A lysine on a β-strand of the cyanobacterial UPF0367 protein Npun_R4552 marked the site studied here, where it met two glutamates and a tyrosine of a 74-residue minibinder. The binder paired its first strand with that target strand and laid its first helix over neighbouring hydrophobic side chains. All structures and binding outcomes below were predicted by computation, not measured.

Target sequence: MFTIDLSIRNTAFPISVQRKSAEDAEAVYQLILAAIRSGNPDIVELKCEGKTEKKIAVRASEISGVQIVQKDGTTPGGGRPPGFFAVAAE

Starting binder sequence: SEAEAVFREFLREMRLFLAAAVKSGTIEYMEYRFRGRTVRFNFPPFRPGDFAAGRRFFRAQAREMRRFLAAEAQ

A model of the two together, with the target as the first chain:
Amino acid sequence: MFTIDLSIRNTAFPISVQRKSAEDAEAVYQLILAAIRSGNPDIVELKCEGKTEKKIAVRASEISGVQIVQKDGTTPGGGRPPGFFAVAAE
Amino acid sequence: SEAEAVFREFLREMRLFLAAAVKSGTIEYMEYRFRGRTVRFNFPPFRPGDFAAGRRFFRAQAREMRRFLAAEAQ
Repeated sequence: MFTIDLSIRNTAFPISVQRKSAEDAEAVYQLILAAIRSGNPDIVELKCEGKTEKKIAVRASEISGVQIVQKDGTTPGGGRPPGFFAVAAE
Repeated sequence: SEAEAVFREFLREMRLFLAAAVKSGTIEYMEYRFRGRTVRFNFPPFRPGDFAAGRRFFRAQAREMRRFLAAEAQ
């Protein structure tokens, strides 16, 4: 399970969506980067494939950063990097 | 229950995203799928900083979400 974390201007907590495959998560990550760089599309629709299937639509101009993290609940000993908003990842 | 878990997740997420929406208009909508049914919450254009309007919207959407989940939760 892969998490795409979006940092949003003026928001204390990240927006997180989950994708099941690395390939799909990378595609979503690149789509978000392209939207940040170009401002087109101005609204980015992001599907989350976690336990609850959901979608969120965010304004691209408000996204200040994006990262991919692998959910590491099966990797003991800290294979998980410290997240700026890691509490919200689950 | 599964419906209770989804409702708690919705409450946490909606509260956070409404704060962002009231500050800057960041969120256009949120959509949840549950047991083959879908509900979408379209965020109205809030005046910047109008948190009272945000709280009223939150309470209304929480009622709608509860009804949505109750139709499938037994």

Each round mutated the running best, initially the starting binder. Residues belong to the binder unless identified as the target's.

## Round 1: E31P

E was changed to P at position 31, where the first strand made a backbone hydrogen bond with target K55. Predicted binding was greatly reduced. The variant could not be placed reliably on the target. Proline lacks an amide hydrogen and constrains the backbone, so it probably disrupted strand pairing.

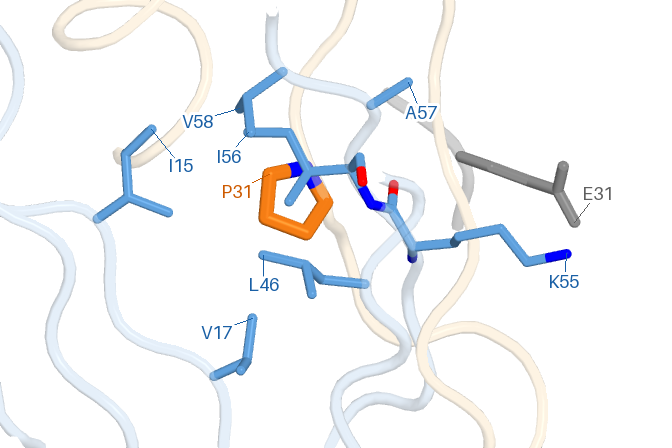
E31P overlaid on the earlier pose near target K55, I56 and A57, with the old side chain gray, the new one orange and target residues blue. These views use one predicted model apiece and draw its polar contacts as dashes; the description keeps to bonds found in a majority of the models.

## Round 2: E13M

E was changed to M at position 13, a helix site that had packed against target K54 and formed a salt bridge with it. The prediction, in short, was much worse binding. No dependable complex emerged, plausibly because methionine offered the lysine no opposite charge.

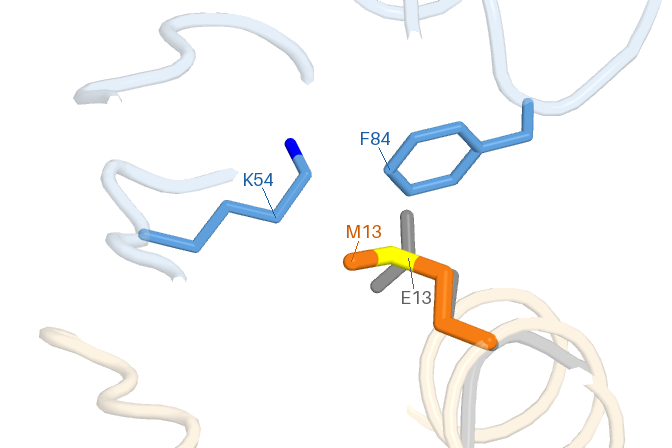
E13M with target K54 and F84.

## Round 3: E13S

The same partner of target K54 was mutated again, from E to S at position 13. The complex was expected to form less readily. Its geometry was uncertain, but a short, neutral serine was unlikely to replace the salt bridge.

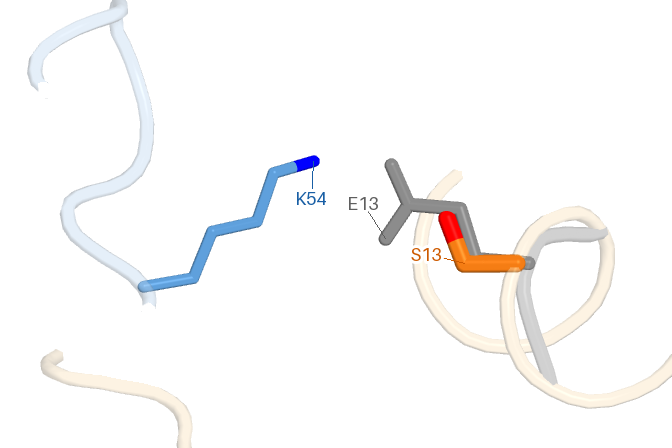
E13S overlaid on the earlier pose beside target K54.

## Round 4: I27M and E31D

I to M at position 27 was combined with E to D at position 31. The loop isoleucine had touched target I56, and the glutamate's backbone had bonded to target K55. Modelled binding came out weaker than for the running best, with no reliable placement. Aspartate's poor fit to β-strands may have contributed, although the mutations were not separated.

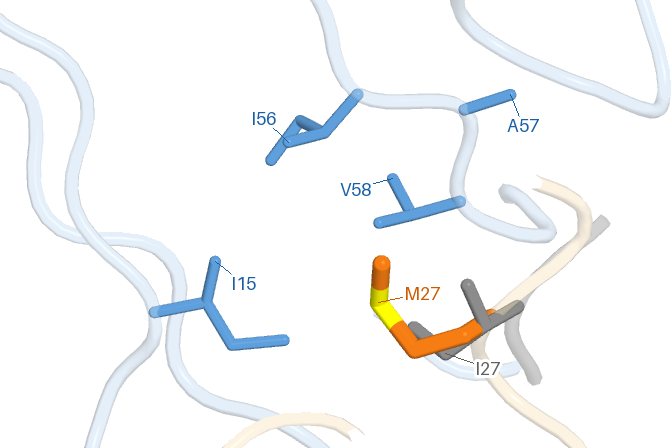
I27M with target I15, I56, A57 and V58.

## Round 5: E31A

E was changed to A at position 31, the backbone partner of target K55. Predicted binding was reduced. The hydrogen bond survived, but Y29 stopped packing against target K55, and the like-charged R40 was no longer near that lysine. Alanine may have supported the strand less well.

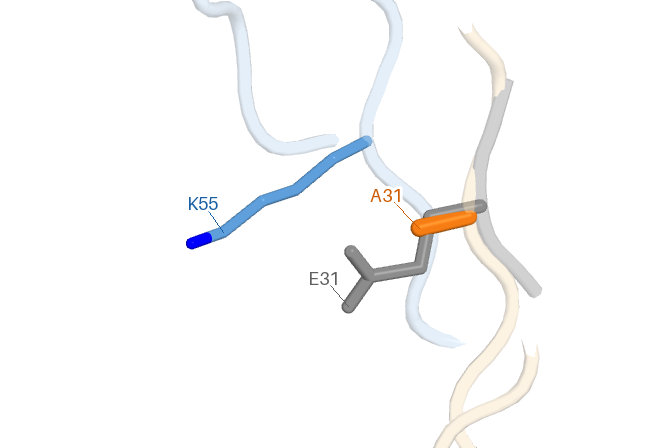
E31A beside target K55.

## Round 6: E9F and R33A

E to F at position 9 accompanied R to A at position 33. In the helix, E9 had made a hydrogen bond to target T52 and a salt bridge to target K54; in the strand, R33 had met target E53 through packing and a backbone bond. In brief, much worse binding was predicted. No trustworthy arrangement was obtained, and the loss could not be assigned to either mutation.

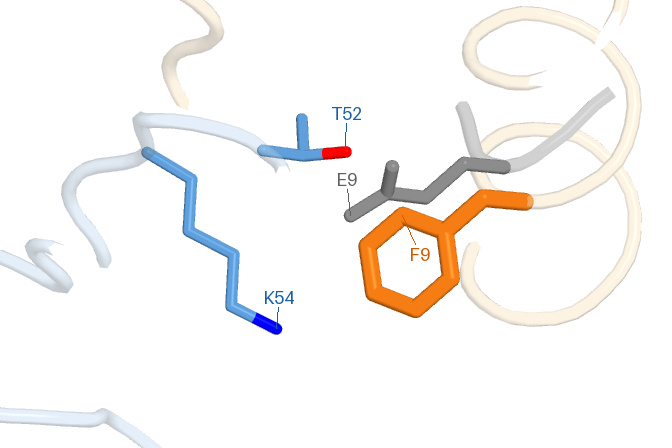
E9F with target T52 and K54.

## Round 7: T26A

T was changed to A at position 26, in the loop before the first strand. Threonine had touched target I8 and E62 and made a backbone bond to target R59. The complex was predicted to form more readily, and this variant became the running best.

Alanine kept the contacts with target R59 and E62 but left target I8, while Y32 gained contact with target T52. A smaller side chain may have let the loop sit more comfortably.

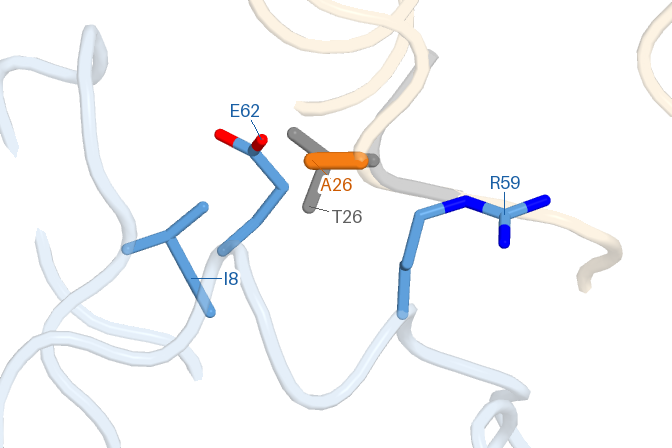
T26A with target I8, R59 and E62.

## Round 8: E13D and F17M

The helix received E to D at position 13 and F to M at position 17. E13 had packed and paired its charge with target K54, and F17 had rested on target I15 and I56. Computed binding came out stronger than for the running best, and both mutations were carried forward.

D13 kept the salt bridge, M17 kept both hydrophobic contacts, and each reached target F84. I27, E31 and Y32 lost packing against target I56, K55 and T52, respectively. A shorter acid and a flexible nonpolar side chain may together have accommodated target F84, but neither could be credited alone.

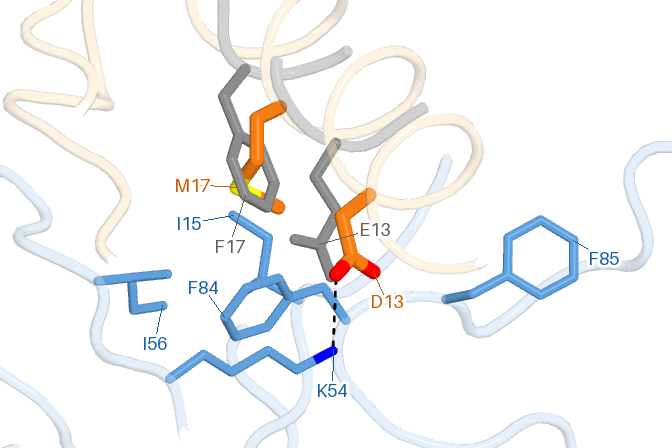
F17M and E13D with target I15, K54, I56, F84 and F85.

## Round 9: D13N and A26L

D to N at position 13 was paired with A to L at position 26. D13 had contacted target K54 and F84, and A26 target R59 and E62. Predicted binding fell sharply.

N13 touched target G83 and F84 but made no salt bridge. L26 added packing against target I8, I15 and V58, and further contacts appeared elsewhere. The lost charge, the bulkier loop or both apparently outweighed these additions.

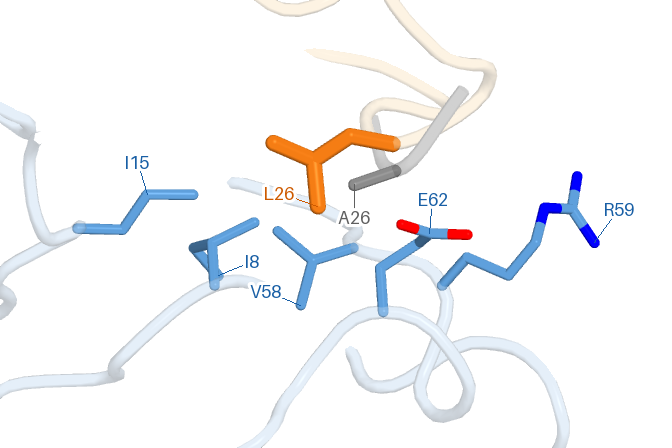
A26L with target I8, I15, V58, R59 and E62.

## Round 10: D13A and R33P

D to A at position 13 came with R to P at position 33. The aspartate had engaged target K54 and F84, and the arginine had paired with target E53. The computed verdict was much worse binding.

The binder shifted: A13 had no stable contact, P33 touched target T52 without the former backbone bond, and E9 lost its bonds to target T52 and K54. Removing the acid and interrupting strand pairing were both plausible causes.

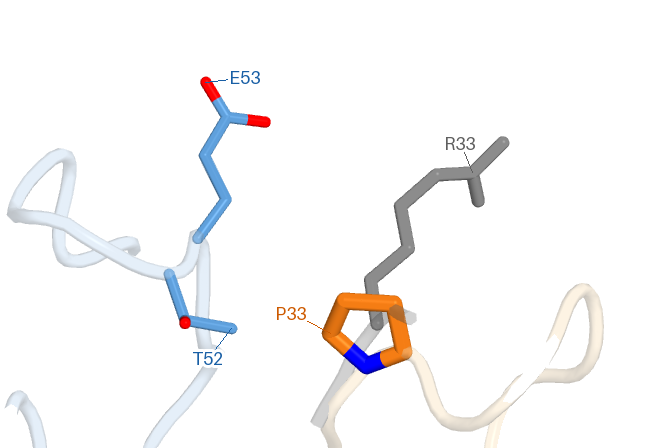
R33P with target T52 and E53.

## Round 11: A26Y

A was changed to Y at position 26, which had touched target E62 and bonded to the backbone of target R59. The complex was expected to form far less readily. Tyrosine kept those contacts and added target I8, T11, I15 and V58. The extra contact probably came at the cost of crowding the loop.

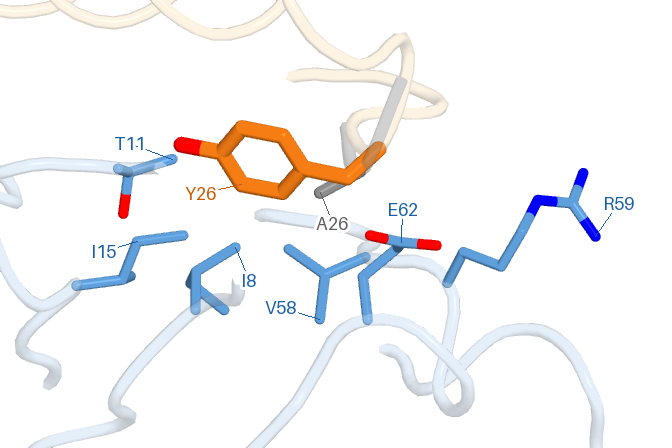
A26Y with target I8, T11, I15, V58, R59 and E62.

## Round 12: E9W and S24Y

E to W at position 9 was combined with S to Y at position 24. E9 had bonded to target T52 and K54, while S24, at the helix end, had only grazed target I8, R9, T11 and E62. Modelled binding came out about equal to the running best, and neither mutation was kept.

W9 packed against target K51 and T52, and Y24 against target R9, T11 and E62. New packing may have offset the lost polar bonds.

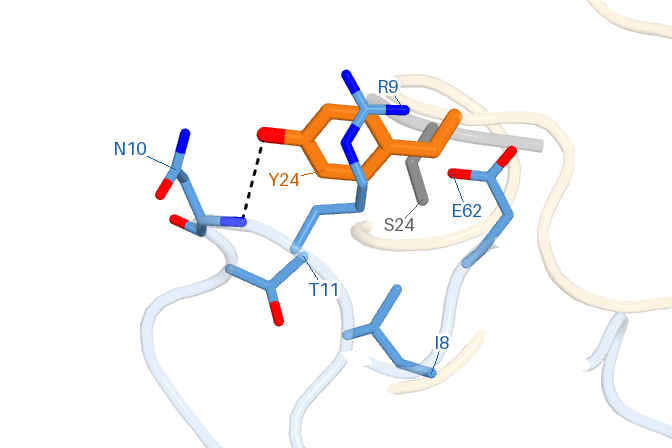
S24Y with target I8, R9, N10, T11 and E62.

## Round 13: E31V

E was changed to V at position 31, whose backbone paired with target K55. Predicted binding was essentially unchanged, and glutamate stayed. The backbone bond persisted, while Y29 and R40 lost the same contacts as with alanine, so contacts did not explain the different outcomes. Valine's preference for β-strands might, although the running best had also changed since round 5.

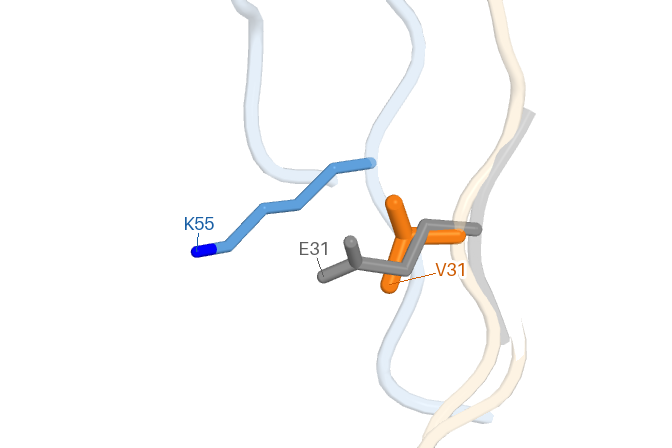
E31V beside target K55.

## Round 14: M30Y

M was changed to Y at position 30, a strand site then in only light contact with target K55 and I56. In short, worse binding was expected. Y30 packed against target I56 and its neighbours gained contacts, but M17 lost target I15. The ring may have disturbed the seating of the helix.

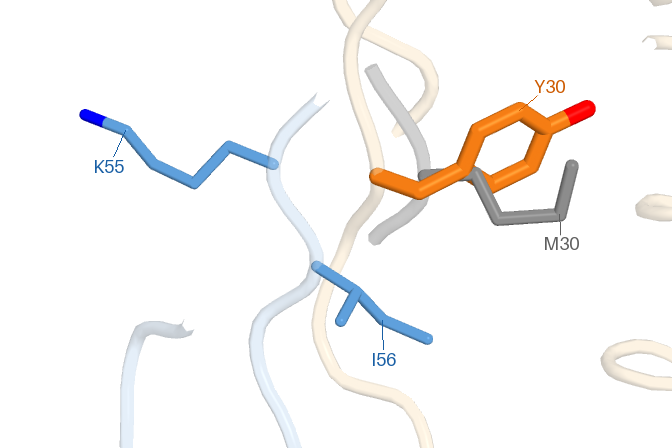
M30Y with target K55 and I56.

## Round 15: Y32F

Y was changed to F at position 32, where the strand lay against target K54. The complex was predicted to form about as readily, and tyrosine was retained. F32 touched target T52 and K54, and M30 gained packing against target I56. The hydroxyl appeared dispensable.

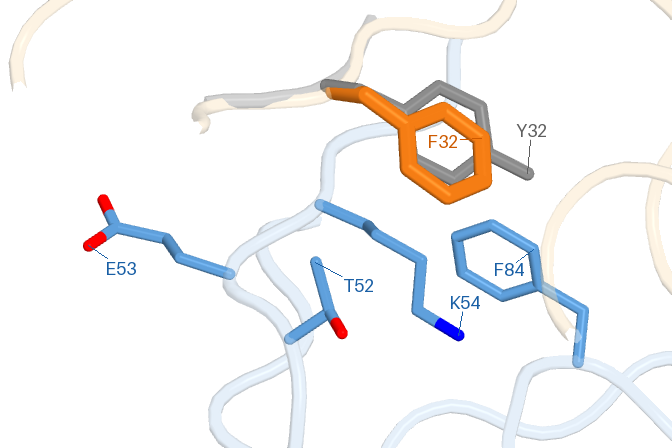
Y32F with target T52, E53, K54 and F84.

## Round 16: A26T

A to T at position 26 restored the starting residue at the loop contact with target R59 and E62. Computed binding came out far weaker than for the running best. Threonine kept both contacts and regained target I8. As with tyrosine, the result suggested that this site tolerated little bulk.

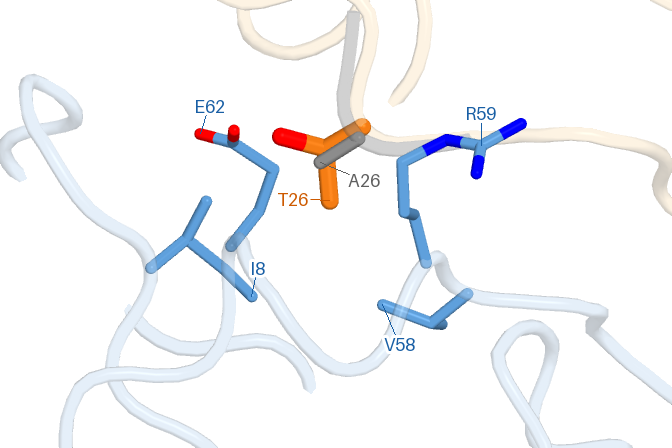
A26T with target I8, V58, R59 and E62.

## Round 17: A19D

A was changed to D at position 19, a helix site without persistent target contact. Predicted binding improved, and the variant became the running best. D19 only brushed target T11, while L16 gained packing against target I15. A small adjustment of the helix was possible, but the contacts gave no clear explanation.

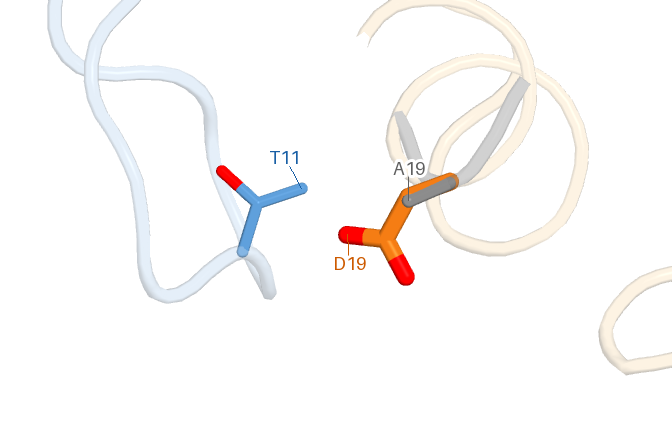
A19D beside target T11.

## Round 18: Y29F

Y was changed to F at position 29. This strand tyrosine had packed against target E45, K55 and A57, with a hydrogen bond to the glutamate and a backbone bond to the alanine. The prediction amounted to no change, and the mutation was not kept.

F29 preserved everything except the bond to target E45, and G25 gained a backbone bond to target R59. The ring and backbone probably mattered more than the hydroxyl.

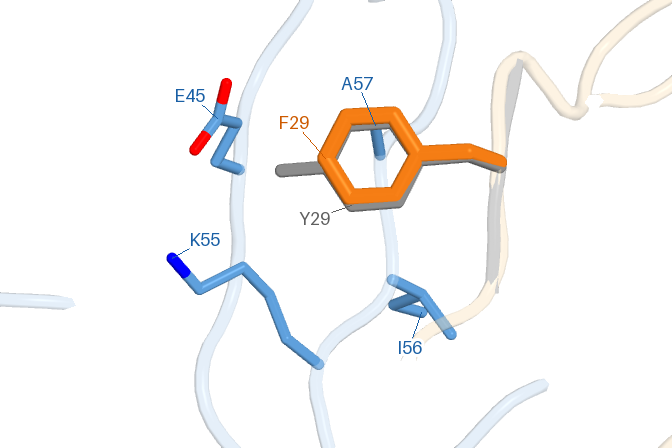
Y29F with target E45, K55, I56 and A57.

## Overall design and target preferences

The best design came from round 17 and carried E13D, F17M, A19D and T26A. Its predicted binding was far better than that of the starting binder, and its interface was modelled with confidence.

Final binder sequence: SEAEAVFREFLRDMRLMLDAAVKSGAIEYMEYRFRGRTVRFNFPPFRPGDFAAGRRFFRAQAREMRRFLAAEAQ

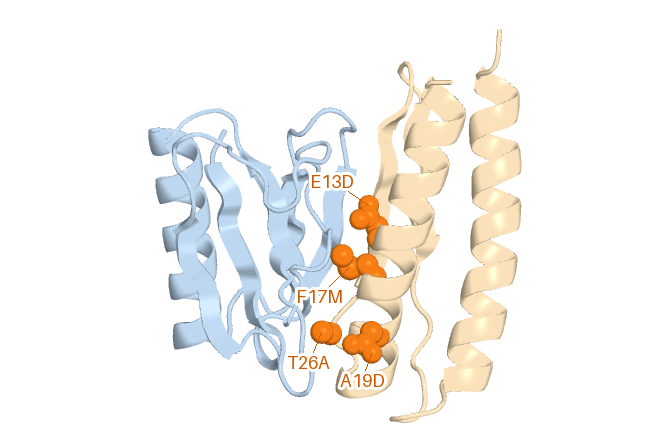
The whole final complex, with the target pale blue, the binder pale orange and side chains that differ from the start as orange spheres.

The predictions favored a binder whose backbone at positions 26, 28, 29, 31 and 33 paired with the target from R59 to E53. Position 26 did best with a small alanine. Position 31 accepted glutamate or valine, and positions 29 and 32 accepted either tyrosine or phenylalanine. E28 formed a salt bridge with target R59 but was never varied.

On the helix, the predictions favored an acid at position 13 facing target K54, with nonpolar L16 and M17 together covering target I15, I56 and F84. Aspartate was preferred to alanine at position 19, and the acid at position 9 was replaceable in one combination. They argued against neutral residues at position 13, bulk at position 26, tyrosine at position 30 and proline in the pairing strand, even where such changes added contacts.